The antibody Fv described here covers one face of the β-sheet of a bacterial MoaD/ThiS family protein, along with the adjoining loops and the edge of a helix. This surface has exposed aromatic and aliphatic side chains bordered by polar and charged residues. All structures and effects on binding are computed rather than measured, and they may be mistaken.

Target sequence: MRVTTKLFAVLRQGRSDIDALDLPEGATVGDIVTKLGIPGNEVTLIFVNGRRADRATRLADGDSVALFPPVGGG

Starting Fv: VH: QVQLQQSGAELVRPGTSVKVSCKASGYTFTYDMAQWIKQRPGQGLEWIGVIIPVYGDTDYNANFKGKATLTADKSSSIVYMQLSSLTSDDSAVYFCARLNDEGDMLLDYWGQGTTLTVSS VL: DVVMTQTPLSLPVSLGDQASISCSSSQSLLLLGGSSLLHWYLQKPGQSPKLLIYKVSNRYSGVPDRFSGSGSGTYFTLKISRVEAEDLGVYFCSQQLFVIFTFGGGTKLEIK

This is the structural model for those sequences.
């Protein structure tokens, strides 16, 4: 299946702003994070098709996924 | 009791710059994603861009690159839009809107608008 | 590069009429992330726009059930079953991709 990704802030360093990824059927948002080589603690806000989601969210063909990094420590 | 309060109307000369503010009160979104939208008299809505204050991350409509600059004071929930090299084409009402980040990403809060008149 | 086109540009009505407003996209919204992130807004005279319908068919909080949205792909419709005076104004559709928005040109709903 094919999904579209958008990475925000520091996550897009060395990566495309908007990109397409091929994933196995039944893949989750967590599988995107792994495939892009992003450490799991560096993604804190996730949207799938404009709706708040998490790493366990299962994906379908044509889904859009936005990934945001942590907010800096205060 | 949620409010997006924009700065007041501006009457300015061509070739100058102007800075419009938008302050949120009555709520705080985690990432506080703020949008700016232009509306010329009797015309439609034109998306200018977005700022995510906690990162300083911005994205612009290509038609506004070099025209608009978005900045923020993330501690006070105030975002700013500066428009440069003003011409009569920049005369419009400018809206700020906040993109909800807690469920569906929606433009469900809009400021009252700021009227800009560029006159020689 | 999605272009959103609304028809009609002006829709004169009598109070109590049914009204129908169309929005079409230059690309299928199913191809722009697999979800139809198509929204409708109403701007009453002298006011800012307000969200009316989101994700094609969902009424925003406080929106009367006389408003309905439908469509998919490249063609979307907003319907008002019985127009009331507070429904007059300009209706905009928008397409959303992540945090980026594209608006239609608007449809003015006005009294004949």
């Amino acid at each position: 299946m094919r999904v579209t990704t958008k990475l925000f802030a520091v996550l897009r360093q060395g990566r495309s702003d908007i990109d397409a990824l091929d994933l196995p059927e039944g893949a989750t948002v967590g599988d995107i994070v792994t495939k892009l080589g992003i450490p799991g603690n560096e993604v804190t806000l996730i949207f799938v098709n404009g709706r708040r989601a998490d790493r366990a969210t299962r994906l379908a063909d044509g889904d859009s996924v936005a990934l945001f990094p942590p907010v800096g420590g205060g | 009791q949620v409010q997006l309060q924009q700065s007041g109307a501006e009457l300015v000369r061509p070739g100058t710059s102007v800075k419009v503010s938008c302050k949120a009160s009555g709520y705080t979104f985690t990432y506080d994603m703020a949008q700016w939208i232009k509306q010329r008299p009797g015309q439609g809505l034109e998306w200018i861009g977005v700022i995510i204050p906690v990162y300083g991350d911005t994205d612009y409509n290509a038609n506004f690159k070099g025209k608009a600059t978005l900045t923020a004071d993330k501690s006070s929930s105030i975002v700013y839009m500066q428009l440069s090299s003003l011409t009569s084409d920049d005369s419009a009402v400018y809206f700020c809107a906040r993109l909800n980040d807690e469920g569906d990403m929606l433009l469900d809060y809009w400021g009252q608008g700021t009227t800009l008149t560029v006159s020689s | 590069d999605v272009v959103m086109t609304q028809t009609p540009l002006s829709l004169p009505v009598s109070l109590g009429d049914q009204a129908s407003i169309s929005c079409s996209s230059s690309q299928s919204l199913l191809l722009l992330g697999g979800s139809s992130l198509l929204h409708w807004y109403l701007q009453k005279p002298g006011q800012s726009p307000k969200l009316l319908i989101y994700k094609v068919s969902n009424r925003y909080s406080g929106v009367p059930d006389r408003f309905s949205g439908s469509g998919s792909g490249t063609y979307f419709t907003l319907k008002i079953s019985r127009v009331e005076a507070e429904d007059l104004g300009v209706y905009f559709c928008s397409q959303q991709l992540f945090v980026i928005f594209t608006f239609g040109g608007g449809t003015k709903l006005e009294i004949k």

Antibody residues carry the prefix HC (heavy chain) or LC (light chain), and residues without a prefix belong to the target. Numbering is sequential along each chain and follows no antibody scheme. In the starting model, CDR-H1 lies against T44, L45, F68 and V71, CDR-H2 spans the region around F8, A9 and P69, and CDR-H3 meets F47 and the G50 to R52 loop. CDR-L1 borders N49, and CDR-L3 rests on the strands carrying K6 and A66. Each mutant is made from, and compared with, the best design so far, called the baseline.

The first mutant combines HC Y31->R with HC I52->L and is predicted to bind far more weakly. In the baseline, HC Y31 hydrogen-bonds to T44 and lies against L45 and V71, while HC I52 contacts F8. The mutant cannot be placed reliably on the target, so its contacts are unknown. A charged arginine may be a poor match for the nonpolar L45 and V71, but this pair alone cannot separate the two mutations. Neither is kept.

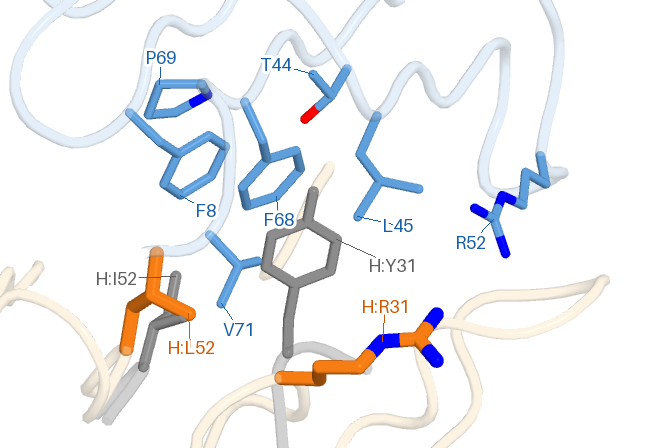
HC Y31->R and HC I52->L near target F8, T44, L45 and V71, with old side chains in gray, new ones in orange and target residues in blue. Throughout, dashed lines are the polar contacts of just the one model drawn; the description keeps to bonds found in a majority of the models.

LC L97->F, in CDR-L3, is expected to enhance affinity. The leucine has no consistent contact with the target, whereas the phenylalanine just reaches T4, I18 and S64. Its neighbor LC F98 gives up contact with I18, while HC M105 gains F68 and LC L31 gains N49. The larger ring may extend coverage of the sheet, although its own contacts are so light that the shifts elsewhere could matter as much. The mutation enters the baseline.

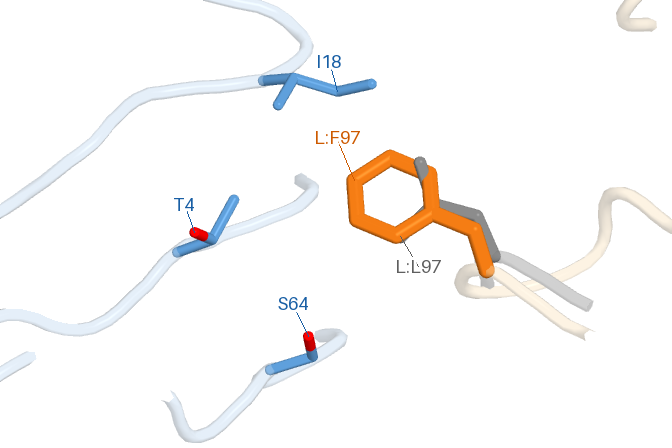
LC L97->F with target T4, I18 and S64.

With HC M105->F, the Fv is predicted to bind much more weakly. This CDR-H3 methionine sits against F47 and F68, and its backbone hydrogen-bonds to that of G50. No dependable bound arrangement emerges for the mutant. A flexible, unbranched methionine can plausibly fit against the target's rings in a way that a rigid phenyl group cannot, even though both are hydrophobic. The methionine stays.

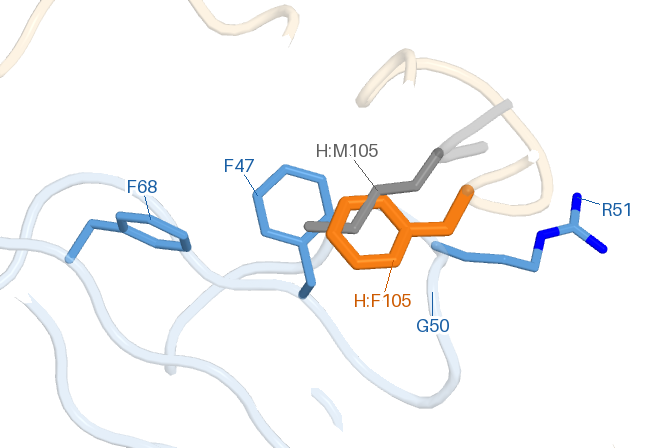
HC M105->F with target F47, G50, R51 and F68.

LC F98->T is expected to reduce affinity sharply. The baseline phenylalanine lies across two strands, touching T4, T5 and K6 on one and S64, V65 and A66 on the other. The position of the threonine mutant on the target is uncertain. A short, β-branched side chain probably cannot cover this broad patch as an aromatic ring does, and the mutation is dropped.

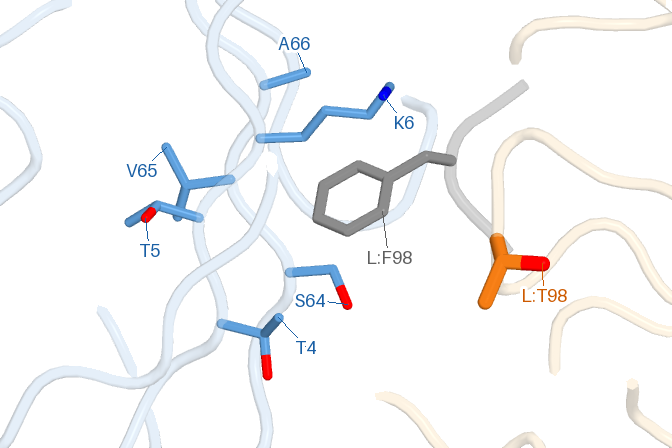
LC F98->T superposed on the baseline pose, with target T4 to K6 and S64 to A66.

The double mutant HC Y31->F and HC D104->N is predicted to bind far more weakly. HC F31 still meets L45 and V71 but lacks the hydroxyl to hydrogen-bond with T44. HC D104, which pairs with R51 in the starting model, only grazes G50 and R51 in this baseline, as does the asparagine. HC M105 also loses contact with F68. Both mutations preserve shape while removing a polar feature, and either the missing hydroxyl or the missing negative charge near R51 could be responsible. The baseline is unchanged.

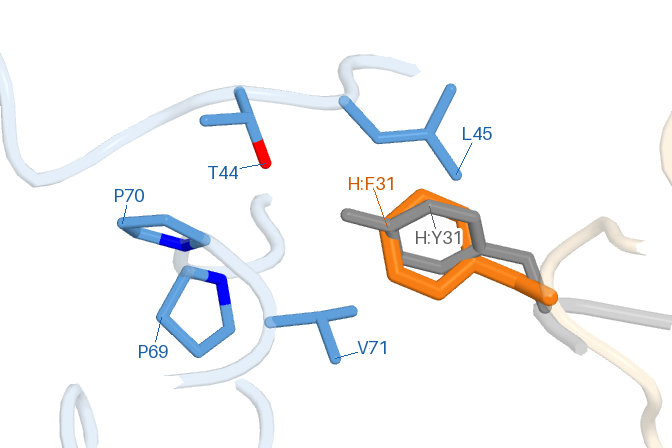
HC Y31->F with target T44, L45 and P69 to V71.

Tighter binding is predicted for LC V99->D. The valine contacts F8, and the aspartate preserves that contact while adding a salt bridge to K6, a lysine that HC D59 also engages in the starting model. The new charge pair appears to outweigh the loss of contact between HC M105 and F68. Aspartate seems well suited to a position where the aromatic surface meets a basic residue, and it is carried forward with LC F97.

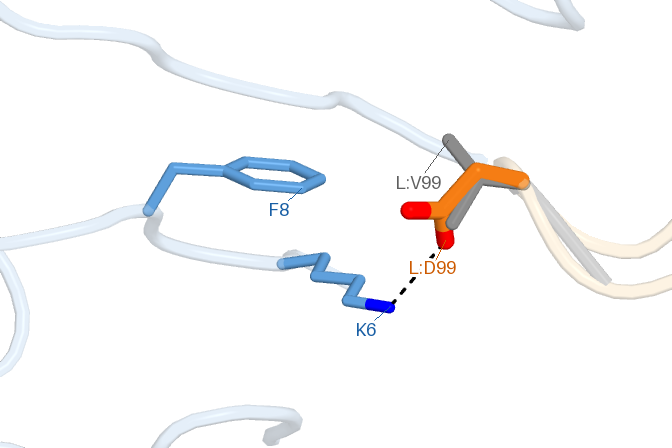
LC V99->D with target K6 and F8.

In CDR-H2, HC Y55->R is expected to reduce affinity greatly. The tyrosine rests against A9, P69 and V71 and hydrogen-bonds to the P69 backbone, whereas arginine retains only the A9 contact. The bond from HC Y31 to T44 and the contact between HC I52 and F8 also disappear. Aromatic rings stack well on proline, and a flexible, charged side chain probably supports this loop less well. The tyrosine is retained.

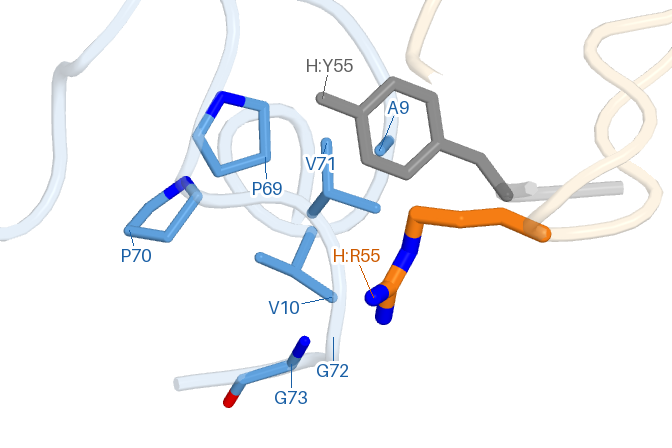
HC Y55->R with target A9, V10 and P69 to G73.

The HC D57->V mutant is predicted to bind much more weakly. The aspartate touches A9, hydrogen-bonds to its backbone and forms a salt bridge with R12 in the helix. Valine still touches A9 but can make neither polar interaction. Since the side chains are similar in size and no other contacts change, the value of this position most likely lies in the carboxylate. The aspartate remains.

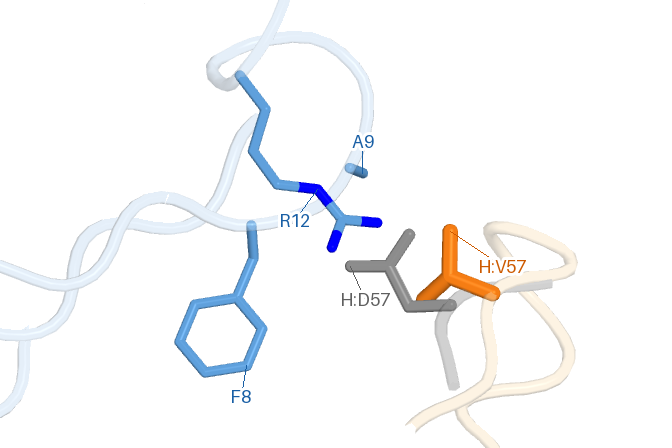
HC D57->V with target F8, A9 and R12.

On its own, HC I52->L leaves predicted affinity about the same. Both isomers contact F8 and F68, suggesting that this aromatic patch accepts either aliphatic shape. Nearby, HC Y31 trades its hydrogen bond with T44 for bonds to the backbone of P69 and V71, and HC M33 gains contact with F8. The result points to HC Y31->R as the likelier cause of the first mutant's large predicted loss, although the baseline has changed since then. The isoleucine stays.

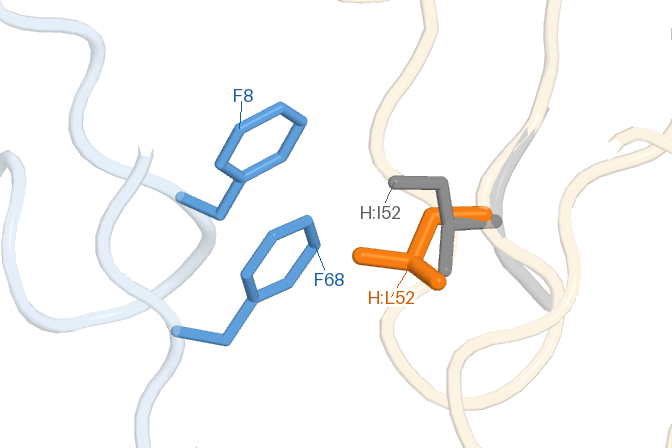
HC I52->L with target F8 and F68.

Pairing HC T30->N with HC I52->L is expected to have little effect on affinity. HC T30 makes no lasting contact, and the asparagine only brushes V71. Here the leucine keeps F68 but not F8. HC position 30 appears too peripheral to contribute much with either side chain, and neither mutation is adopted.

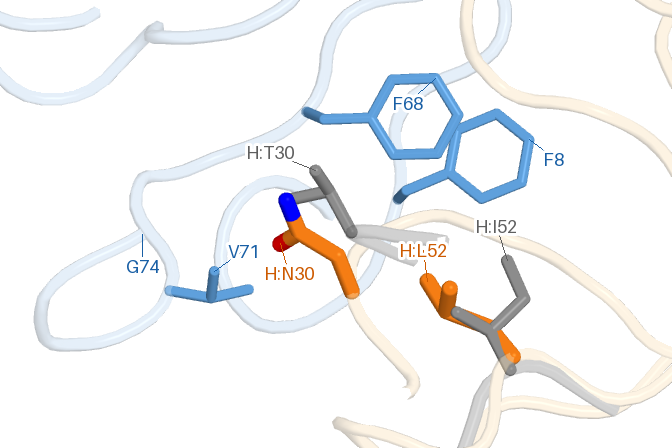
HC T30->N and HC I52->L with target F8, F68, V71 and G74.

The mutant carrying LC S35->N and LC L38->R is predicted to bind about as tightly as the baseline. LC S35 has no stable contact in this baseline, while the asparagine hydrogen-bonds to N49 and the G62 backbone and, through its own backbone, to S64. LC position 38 does not engage the target as either leucine or arginine, and LC L31 loses contact with N49. The added bonds may merely replace bonds to water, or the two mutations may offset each other. The pair is set aside.

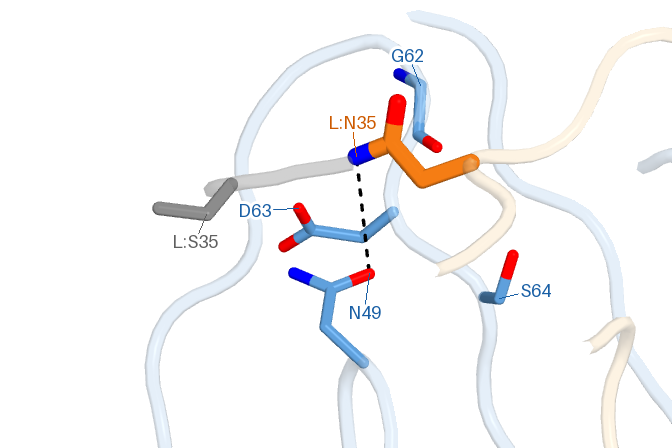
LC S35->N with target N49 and G62 to S64, the baseline Fv superposed on the mutant's pose.

No appreciable change in affinity is expected from LC L31->Q. The leucine lies against N49, and the glutamine skims N49, G62 and S64. This part of CDR-L1 seems to tolerate exchanging a modest nonpolar contact for loose contacts from a polar side chain. The baseline keeps its leucine.

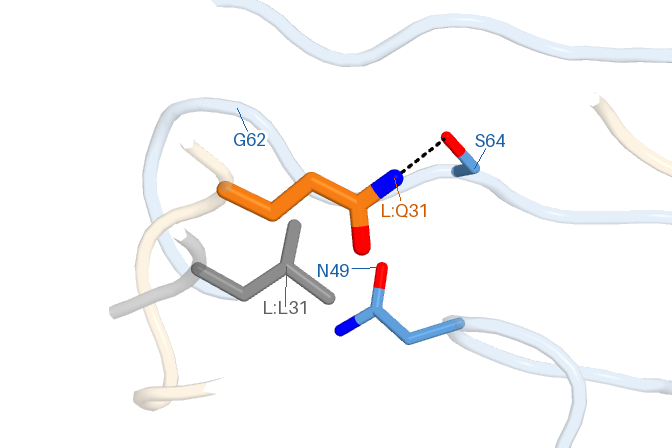
LC L31->Q with target N49, G62 and S64.

Together, HC Y55->L and HC D101->I are expected to reduce affinity severely. HC L55 still contacts A9 and P69 but loses V71 and the hydrogen bond to the P69 backbone. HC I101 gains nonpolar contacts with L45, F47 and F68 but lacks the bond that the HC D101 backbone makes to R52. The backbone pairing of HC G103 with R52 and the salt bridge from HC D104 to R51 are lost too, and HC Y31 shifts from T44 toward P69 and P70. The extra hydrophobic contact apparently fails to compensate for the disrupted polar interactions, though the loss cannot be assigned to one mutation. Both are discarded.

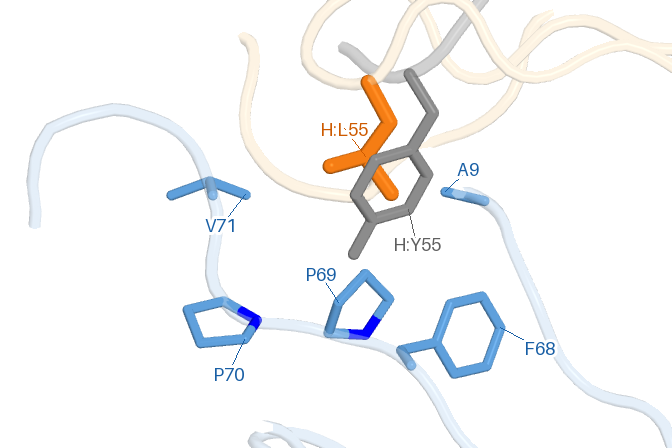
HC Y55->L with target A9 and F68 to V71.

The LC L37->K mutant is predicted to bind more weakly. Lysine maintains the leucine's contact with N49 and adds a hydrogen bond to that residue's backbone. Farther away, HC D101 gains contact with F47 and a salt bridge to R52, but the hydrogen bonds from HC G103 to R52 and HC Y31 to T44 are lost, along with the contact between LC L31 and N49. The lysine may shift how the whole Fv sits, and its charge may be unwelcome near a loop bearing R51 and R52. It is not kept.

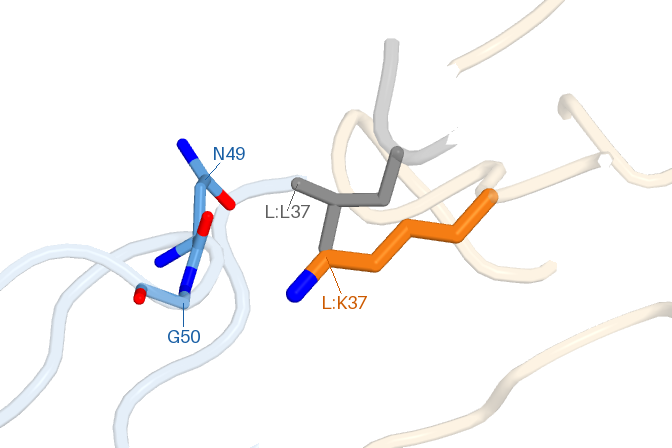
LC L37->K with target N49 and G50.

Combining HC D101->I with HC G103->N gives a mutant predicted to bind far more weakly. In the baseline, both positions hydrogen-bond to R52 through their backbones. The isoleucine instead contacts F47 and F68, the asparagine has no persistent contact, and HC M105 loses its backbone bond to G50. HC Y31 also loses its bond to T44, HC D59 approaches the like-charged D17, and HC M33 gains F8. Either a bulkier HC residue 101 or the loss of glycine's conformational freedom could distort CDR-H3. Both mutants containing HC I101 lose the backbone bonds to R52, which casts suspicion on the isoleucine without isolating it. The baseline stands.

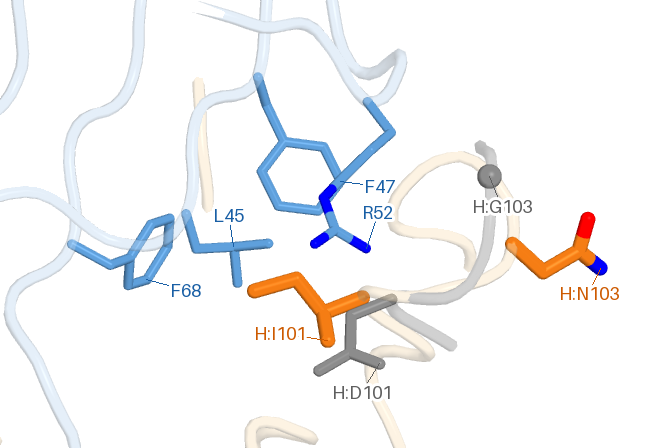
HC D101->I and HC G103->N with target L45, F47, R52 and F68.

A large reduction in affinity is expected for LC F98->N. The mutation removes the ring that spans T4 to K6 and S64 to A66, and the resulting complex is too uncertain for new contacts to be described. Threonine and asparagine thus fare alike here, consistent with a need for a large, flat, nonpolar group on these strands. The phenylalanine is retained.

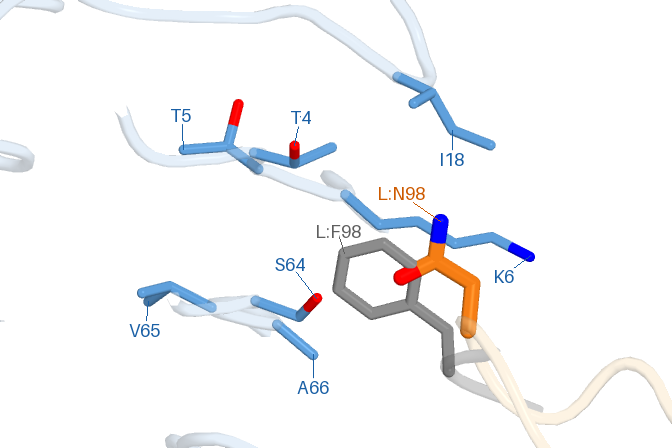
LC F98->N superposed on the baseline pose, with target T4 to K6, I18 and S64 to A66.

At the adjacent position, LC F97->Y leaves predicted binding essentially unchanged. Each ring makes only glancing contact with T4, I18 and S64. The hydroxyl gains no hydrogen bond to the target and may simply face solvent, so either aromatic residue seems acceptable. LC F97 stays in the baseline.

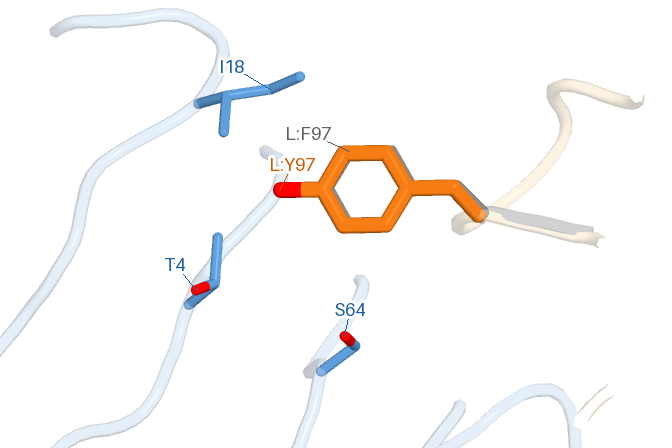
LC F97->Y with target T4, I18 and S64.

HC D101->T combined with LC S35->N is expected to enhance affinity. The threonine preserves the aspartate's backbone hydrogen bond to R52 and adds contact with F47, and HC M105 regains F68. LC position 35 has no consistent contact before or after, so the hydrogen bonds seen earlier for asparagine do not recur. Threonine may offer F47 some nonpolar surface while being small enough, unlike isoleucine, to leave CDR-H3 paired with the target loop. The contacts favor this reading, but neither mutation is tested alone. Both are carried forward.

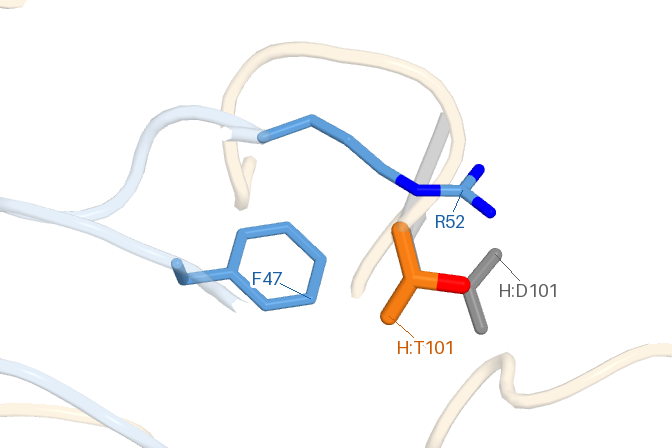
HC D101->T with target F47 and R52.

This last mutant is the best design overall. It differs from the start by HC D101->T, LC S35->N, LC L97->F and LC V99->D, has a confidently modelled interface, and is predicted to bind far more tightly than the starting Fv.

Final Fv: VH: QVQLQQSGAELVRPGTSVKVSCKASGYTFTYDMAQWIKQRPGQGLEWIGVIIPVYGDTDYNANFKGKATLTADKSSSIVYMQLSSLTSDDSAVYFCARLNTEGDMLLDYWGQGTTLTVSS VL: DVVMTQTPLSLPVSLGDQASISCSSSQSLLLLGGNSLLHWYLQKPGQSPKLLIYKVSNRYSGVPDRFSGSGSGTYFTLKISRVEAEDLGVYFCSQQFFDIFTFGGGTKLEIK

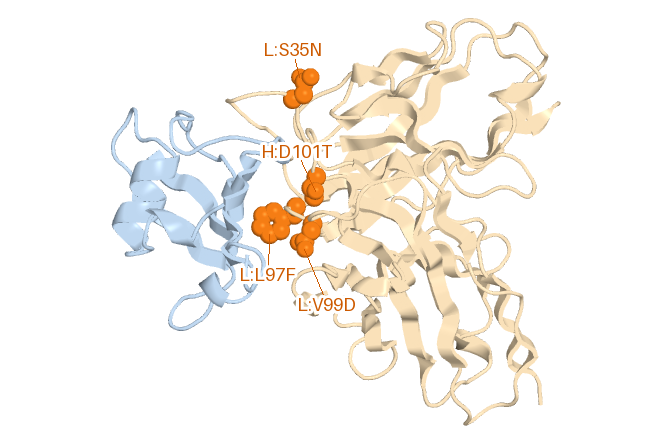
The final complex, with the target in pale blue, the Fv in pale orange and side chains that differ from the start as orange spheres.

The predictions favor a binder that covers this target's nonpolar surface with side chains of well-matched shape. These are phenylalanine at LC 98 across the strands, flexible methionine at HC 105 against F47 and F68, and tyrosines at HC 31 and HC 55, which combine ring contacts with hydrogen bonds to T44 and the P69 backbone. There is more latitude at HC 52, where isoleucine or leucine serves, and at LC 97, where phenylalanine improves on leucine and tyrosine does about as well. Around this center, the models favor acidic partners for the target's basic residues: aspartate at HC 57 for R12 and at LC 99 for K6, with less direct support for HC D59 opposite K6 and HC D104 opposite R51. They also favor a CDR-H3 whose backbone stays bonded to G50 and R52, as it does with threonine at HC 101 and glycine at HC 103.

The changes to avoid, according to these predictions, are small polar residues at LC 98, a rigid ring at HC 105, removal of the HC 57 carboxylate, and positive charges at HC 55, LC 37 and probably HC 31. Added hydrophobic contact is disfavored where it comes with the loss of the CDR-H3 backbone bonds, and extra hydrogen bonds from CDR-L1 bring no evident gain in predicted affinity.